The target is an IclR-ED domain-containing protein from Actinomycetes.

Target sequence: MPAHCTSTGKALLAMLTDDELHLLYPDERLIQLTPHSLGTRTELLDAVRTIRSRGFASSKEENEEGVASLAVALASTRSPRLAVNASLPLSRMSSATEQDILTRLVAAAEEIDHLLL

Starting nanobody, numbered sequentially along its chain: EVQLVESGGGLVQPGGSLRLSCVGSGRNFPIYPMGWYRQAPGQEPEFLARILVSGRTSYADSVKGRFTISRDLAKSTVYLQMDYLKPEDTAVYYCNAGGYVFTASAWGQGTQVTVSS

Co-folded model of the target and the binder:
């Protein structure tokens, strides 16, 4: 599963520097699983910058048509790096549902990080 | 994306109490951990208290037992109850909506607290 096609993968990629992303993606063109997948490294860098700024990753049909997902990376000080995610049918994703899911994902990430110390 | 407005500062005698409020706006307010900081002239900002999305709280040693952070999610508001105030507590107080892992954060403009006899 290409990391740039999933919310979990993009959340983890956002933890890398732009230079590290250039090394992982040396070609400007990217493999797309659907017409909605990110198709260029330029698009991926823009998406990653948005993820860093707002604190979560999202995917609408980028991995599978009709599927939406959200992901939050853990603030772990230890390896391996992890993310928590939720997937649901795109038809069920509203602004209110998104906020509710994100609240639950962040709370879960906080609790997991607390347990890992 | 998140905007914060502090209020409740003012002049108070040593030993007195104040409650600061921080009203947030924006679609994703509930997904951000919230904190209080203060800065006196010529000093570095000082962390005071944090409340996580999960509800867990933490405090700086300098204010433990005197200050209490709380929140009312229905009103999109975070509070700092400050008891047993000392002249050393004189500062501008800021609230912060902090990113969990990333730099997704916002700061209020600050509210002045002055403790003098």
């Amino acid at each position: 599963m290409p990391a740039h096609c999933t919310s979990t993968g993009k959340a983890l990629l956002a933890m890398l520097t732009d230079d590290e992303l250039h090394l992982l993606y040396p070609d400007e063109r990217l493999i797309q699983l659907t017409p909605h997948s990110l198709g260029t490294r330029t698009e991926l860098l823009d998406a990653v910058r948005t993820i860093r700024s707002r604190g979560f990753a999202s995917s609408k049909e980028e991995n599978e048509e009709g599927v939406a997902s959200l992901a939050v990376a853990l603030a772990s000080t230890r390896s391996p790096r992890l993310a928590v995610n939720a997937s649901l049918p795109l038809s069920r994703m509203s602004s209110a549902t998104e906020q509710d899911i994100l609240t639950r994902l962040v709370a879960a990430a906080e609790e997991i990080d607390h347990l890992l110390l | 994306e998140v905007q914060l407005v502090e209020s409740g500062g003012g002049l108070v005698q040593p030993g007195g109490s104040l409650r600061l409020s921080c009203v947030g706006s924006g679609r994703n307010f509930p997904i951000y951990p919230m904190g209080w900081y203060r800065q006196a002239p010529g000093q570095e900002p000082e962390f005071l208290a944090r409340i996580l999305v999960s509800g867990r709280t933490s405090y700086a040693d300098s204010v433990k037992g005197r200050f209490t952070i709380s929140r009312d999610l229905a009103k999109s508001t975070v509070y700092l109850q400050m008891d047993y105030l000392k002249p050393e507590d004189t500062a501008v107080y800021y609230c912060n909506a902090g990113g969990y892992v990333f730099t997704a954060s916002a700061w209020g403009q600050g509210t002045q607290v002055t403790v003098s006899s």

All structures and binding effects described here are computed predictions, plausible estimates that have not been measured.

What happens when the starting nanobody, the initial template, receives Ala104Leu in CDR3?

The mutation is predicted to weaken binding and is dropped. Alanine only grazes target Ser53, and leucine merely brushes target Arg52 and Ser53. The larger hydrophobic side chain apparently finds nowhere to bury itself at this polar edge.

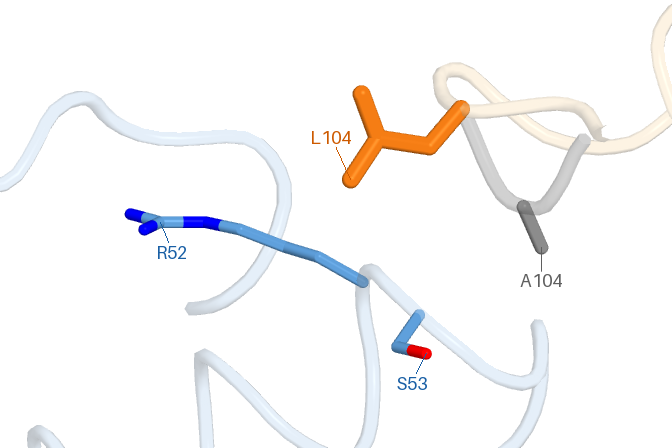
Ala104Leu near target Arg52 and Ser53, with the old binder laid onto the new pose, the old side chain gray, the new one orange and target residues blue. Each close-up shows one of several predicted models, with close polar atoms joined by dashes; the discussion ignores those that don't recur across predictions.

How does Ile31Pro in CDR1 fare?

It is strongly disfavored by the calculation, so isoleucine stays. Ile31 rests against target Phe56 and Leu102, whereas the proline variant cannot be placed reliably. Proline has less reach and restricts the backbone, so it may both sacrifice hydrophobic packing and distort the loop.

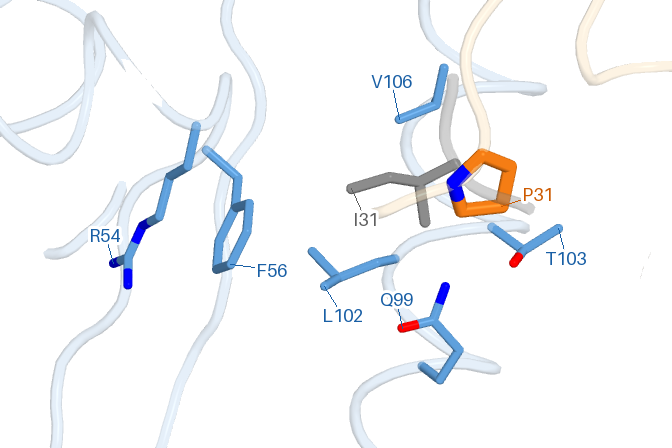
Ile31Pro with target Phe56, Leu102 and their neighbors.

What does Asn28Ser do in the same loop?

It is predicted to diminish binding greatly and is discarded. Asn28 makes only glancing contact with target Phe56, Gln99 and Leu102, yet serine leaves the binding mode uncertain. Such light contacts do not explain so large a loss.

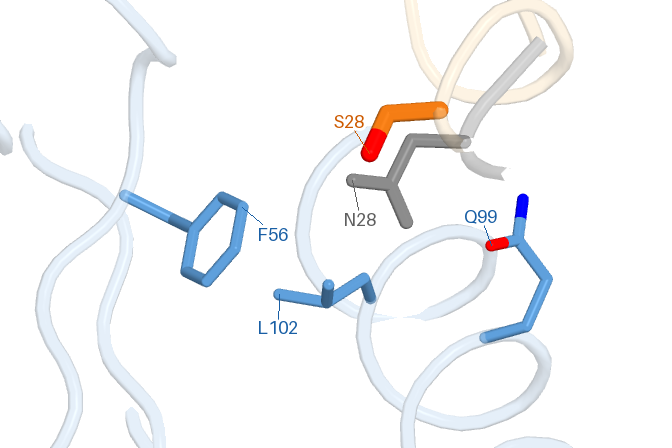
Asn28Ser beside target Phe56, Gln99 and Leu102.

What about Arg27Leu/Val53Tyr, spanning CDR1 and CDR2?

The predicted effect is strongly negative, and neither mutation is kept. Binder Arg27 only skims target Ser95, but binder Val53 nestles against the target helix at Thr103, Val106, Ala107 and Glu110, with a hydrogen bond from its backbone to that glutamate. No dependable complex emerges for the variant. Tyrosine may be too bulky here, although this step cannot separate the two mutations.

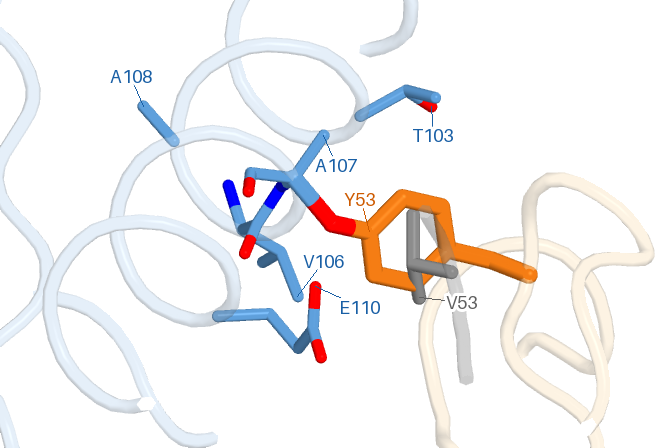
Val53Tyr with target Thr103, Val106, Ala107, Ala108 and Glu110.

How does Asn28Tyr/Val101Ala/Phe102Tyr compare with the template?

This variant is predicted to bind more tightly and becomes the template. In CDR1, Tyr28 replaces asparagine's faint contacts with packing against target Phe56, Glu98 and Leu102, plus a hydrogen bond to Glu98. In CDR3, Tyr102 keeps phenylalanine's contacts with target Ala14, Met15, Ile51, Arg52 and Gly55 and adds a hydrogen bond to the backbone of target Ala11. Binder Ala101 retains target Ala73 but gives up valine's packing against Leu74 and Ala75.

Both tyrosines seem suited to sites that offer a nonpolar surface beside a hydrogen bond acceptor, but no single mutation can be credited.

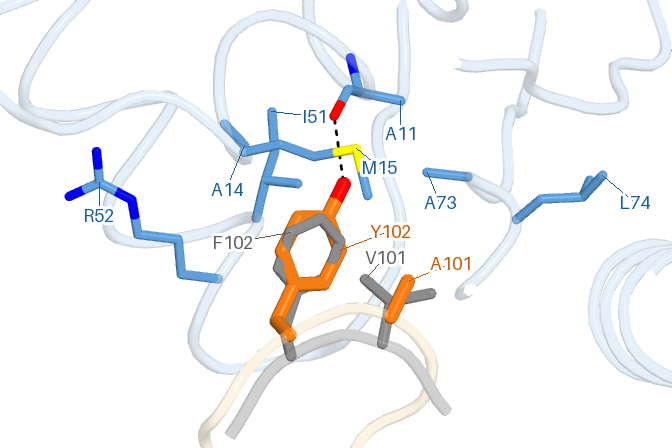
Val101Ala/Phe102Tyr among target Ala11, Ala14, Met15, Ile51, Arg52, Ala73 and Leu74.

What is the effect of Arg56Lys in CDR2?

Binding is predicted to weaken, so arginine remains. Arg56 forms a salt bridge with target Glu111 and both lies against and hydrogen bonds to target His114. Lysine hardly reaches the histidine, and nearby binder Ser54 also loses its hold on Glu111. Positive charge alone seems insufficient without arginine's broad, flat guanidinium group.

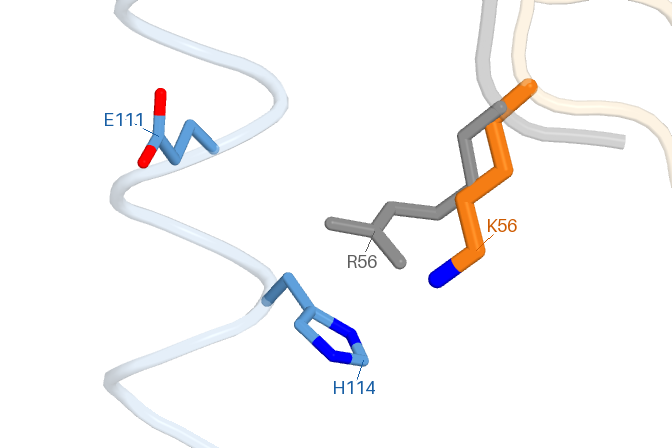
Arg56Lys with target Glu111 and His114.

What comes of Gly98Thr in CDR3?

Predicted binding is essentially unchanged, and the template stands. Neither residue makes lasting contact with the target, which probably explains why the added side chain matters so little.

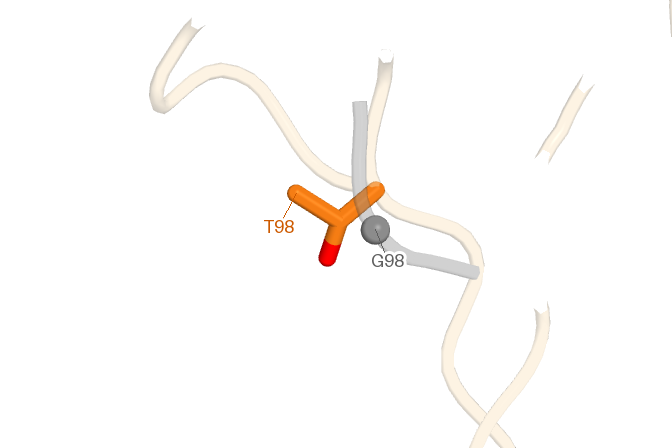
Gly98Thr, with no target residue close enough to be drawn.

How does the calculation treat Pro33Val in CDR1?

It shows no clear preference, and proline is retained. Both residues sit at the fringe of target Glu110. Elsewhere, binder Ile31 picks up target Thr103, binder Val53 loses packing against target Thr103 and Glu110, and binder Tyr32 loses its hydrogen bond to target Arg54. The rearrangement brings no evident net gain.

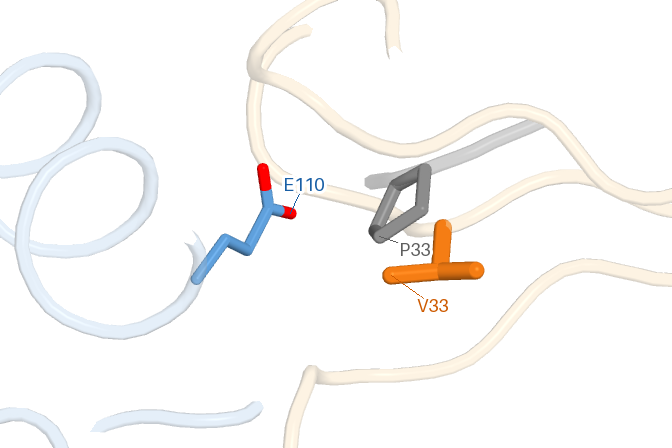
Pro33Val near target Glu110.

And Tyr32Phe, one position earlier?

The predicted effect is neutral, and the mutation is not adopted. Phenylalanine still lies against target Arg54 but lacks the hydroxyl that bonds to its backbone, while binder Val53 loses contact with target Thr103. That hydrogen bond appears dispensable while the ring remains.

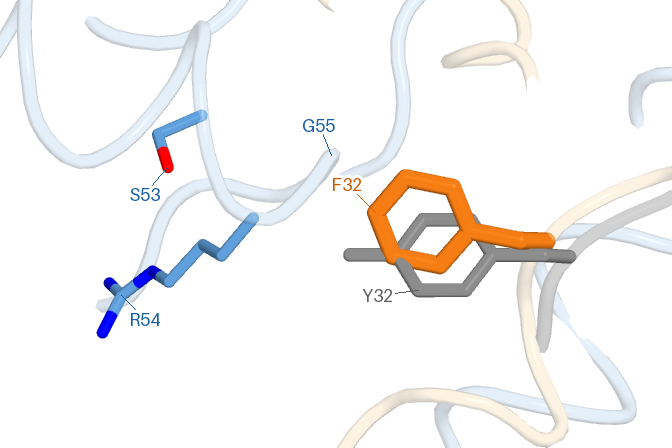
Tyr32Phe beside target Ser53, Arg54 and Gly55.

What follows from Pro33Ala/Tyr100Gly, in CDR1 and CDR3?

Predicted binding stays about level, leaving the template as it is. Binder Tyr100 lies against target Leu74, Ala75, Ala109, Glu110 and Asp113, hydrogen bonding to Asp113 and the backbones of Ala109 and Glu110. The variant docks differently: its Gly100 brushes target Arg54, Phe56 and Glu98, and its Ala33 meets target Arg54 where proline grazes Glu110. The changed pose makes either mutation hard to judge.

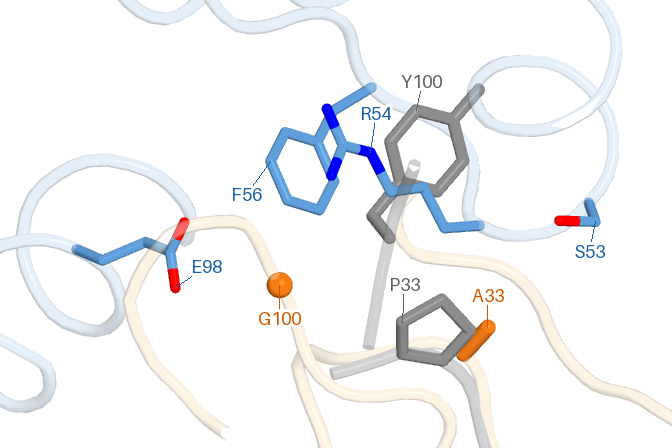
Pro33Ala/Tyr100Gly with target Ser53, Arg54, Phe56 and Glu98, the old binder laid onto the new pose.

Where does Leu52Val in CDR2 lead?

The variant is predicted to bind much more weakly and is set aside. Valine touches target Glu110 as leucine does, but binder Ser54 loses a hydrogen bond to Glu110 and its packing against target Ala107 and Glu111. Leucine may therefore help position CDR2 along the target helix.

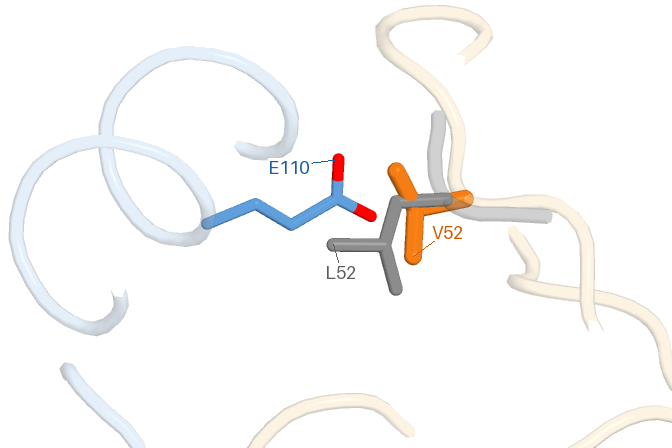
Leu52Val next to target Glu110.

What happens with Gly99Ile in CDR3?

It is predicted to boost binding and joins the template. Glycine has no stable partner, whereas isoleucine settles against target Ser53, and binder Tyr100 gains contact with target Val106. A side chain here seems to reach target surface that glycine leaves unused.

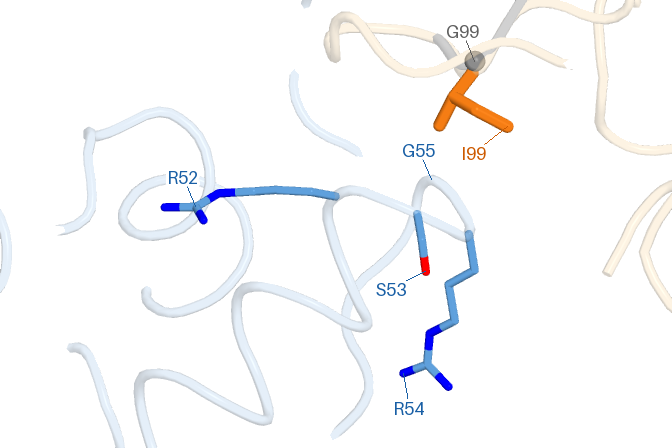
Gly99Ile alongside target Arg52, Ser53, Arg54 and Gly55.

How does Val53Asp/Tyr100Glu, in CDR2 and CDR3, turn out?

The calculation heavily disfavors it, and both mutations are dropped. In the template, binder Val53 and Tyr100 both touch target Val106 and Glu110, and the tyrosine hydrogen bonds to target Asp113. The variant has no trustworthy pose. Placing carboxylates by this acidic, partly hydrophobic helix plausibly causes repulsion, though either mutation could dominate.

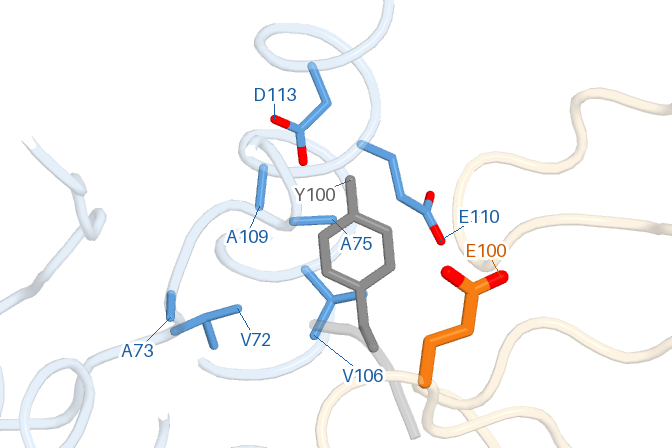
Tyr100Glu near target Ala75, Val106, Glu110 and Asp113, the variant laid onto the earlier design's pose.

What does Gly98Thr/Ala104Leu do to the current CDR3?

It makes little predicted difference and is not carried forward. Binder position 98 still lacks a steady partner, and Leu104, like alanine, only skims target Arg52 and Ser53. These contacts do not explain why Ala104Leu alone is disfavored in the starting nanobody.

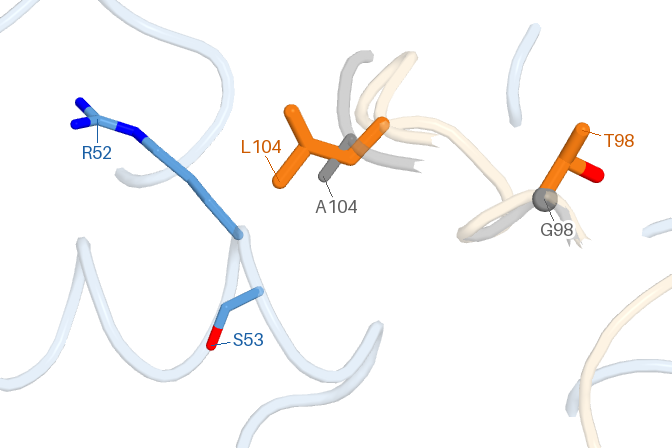
Gly98Thr/Ala104Leu with target Arg52 and Ser53.

What about Tyr100Lys in that loop?

Computed binding is much the same, so the template holds. Lysine keeps contact with target Ala75 but loses tyrosine's packing against target Val106, Ala109 and Glu110 and its hydrogen bonds to Ala109 and Asp113. Binder Ile99 gains target Gly55, while binder Ala101 loses Ala75. The tyrosine may contribute less than its contacts suggest, or a positive charge near the acidic helix may compensate.

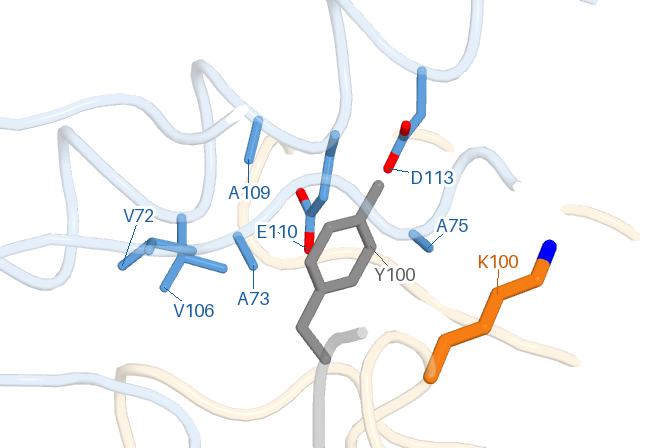
Tyr100Lys with target Ala75, Val106, Ala109, Glu110 and Asp113.

How does the adjacent CDR3 pair Ile99Arg/Tyr100Gly fare?

It is predicted to strengthen binding and becomes the template. Where isoleucine touches target Ser53, arginine extends along target Ser53, Arg54 and Gly55 and hydrogen bonds to the Ser53 backbone. Binder Gly100 surrenders tyrosine's helix contacts and just grazes target Ala75. Glycine's flexibility may help arginine settle, but their contributions are not isolated.

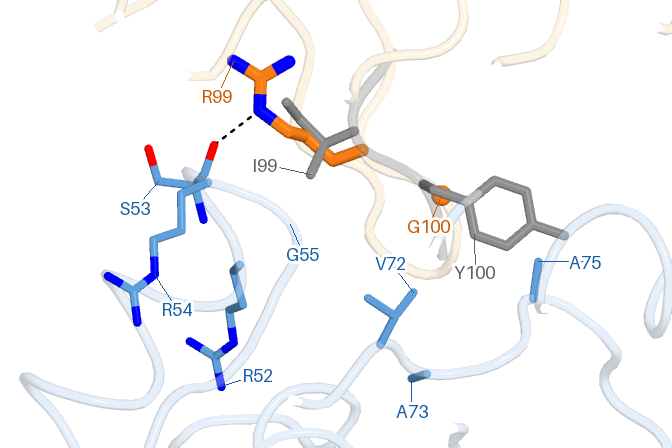
Ile99Arg/Tyr100Gly with target Ser53, Arg54, Gly55, Ala75 and their neighbors.

What results from Tyr28Arg/Ser54Thr, in CDR1 and CDR2?

The predicted effect is negative, and the pair is rejected. Binder Arg28 keeps target Phe56 and forms a salt bridge with target Glu98, but loses tyrosine's packing against Glu98 and Leu102. Binder Thr54 adds packing against target Glu110 but lacks serine's hydrogen bond to Glu111. Binder Ile31 and Val53 gain target Thr103 and Ala107, respectively. The lost ring packing, the lost hydrogen bond or both may outweigh these gains.

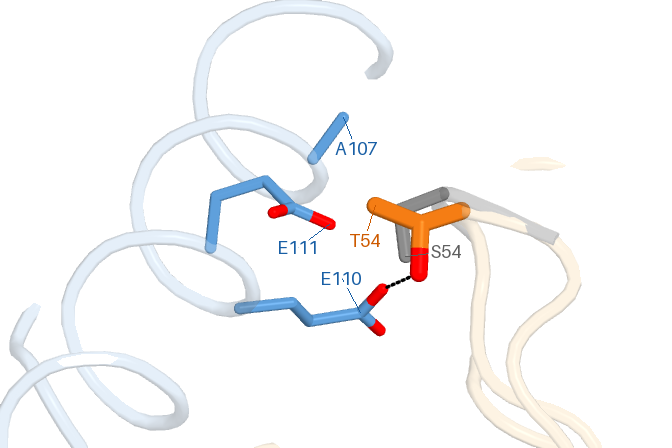
Ser54Thr beside target Ala107, Glu110 and Glu111.

Which design comes out best overall?

It carries Asn28Tyr/Gly99Arg/Tyr100Gly/Val101Ala/Phe102Tyr. It is predicted to bind far more tightly than the starting nanobody, with a confidently modelled interface.

Final sequence: EVQLVESGGGLVQPGGSLRLSCVGSGRYFPIYPMGWYRQAPGQEPEFLARILVSGRTSYADSVKGRFTISRDLAKSTVYLQMDYLKPEDTAVYYCNAGRGAYTASAWGQGTQVTVSS

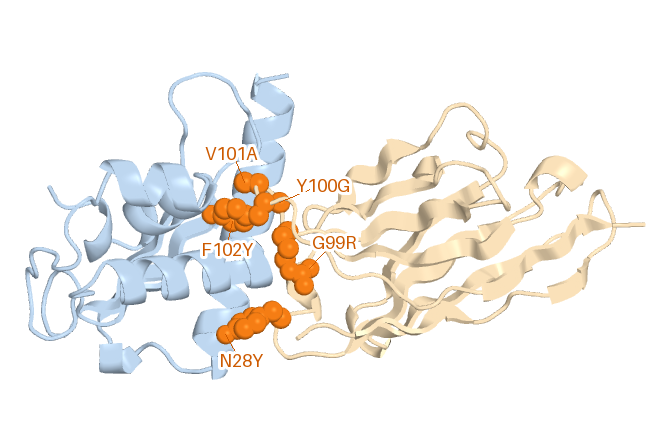
The whole final complex, with the target pale blue, the binder pale orange and side chains that differ from the start as orange spheres.

What does this target want from a binder?

The predictions favor hydrophobic packing against target Phe56 and Leu102, supplied by binder Tyr28 and Ile31, with the tyrosine also bonding to target Glu98. Along the helix bearing target Glu110, Glu111 and His114, they favor the original CDR2: leucine at 52, compact nonpolar valine at 53, hydrogen-bonding serine at 54 and arginine at 56. In CDR3, they favor a substantial side chain at 99 reaching target Ser53, best seen as arginine paired with Gly100. Binder Tyr102, introduced alongside Tyr28 and Ala101, covers the patch around target Met15 and Ile51 while bonding to the target backbone.

Binder positions 32, 33, 98 and 100 appear more tolerant, and leucine at 104 offers no predicted gain. The calculations argue against proline at binder position 31, serine at 28, valine at 52 and lysine at 56. On the less direct evidence of paired mutations, they also discourage a bulky ring at binder position 53 and negative charges facing the acidic helix.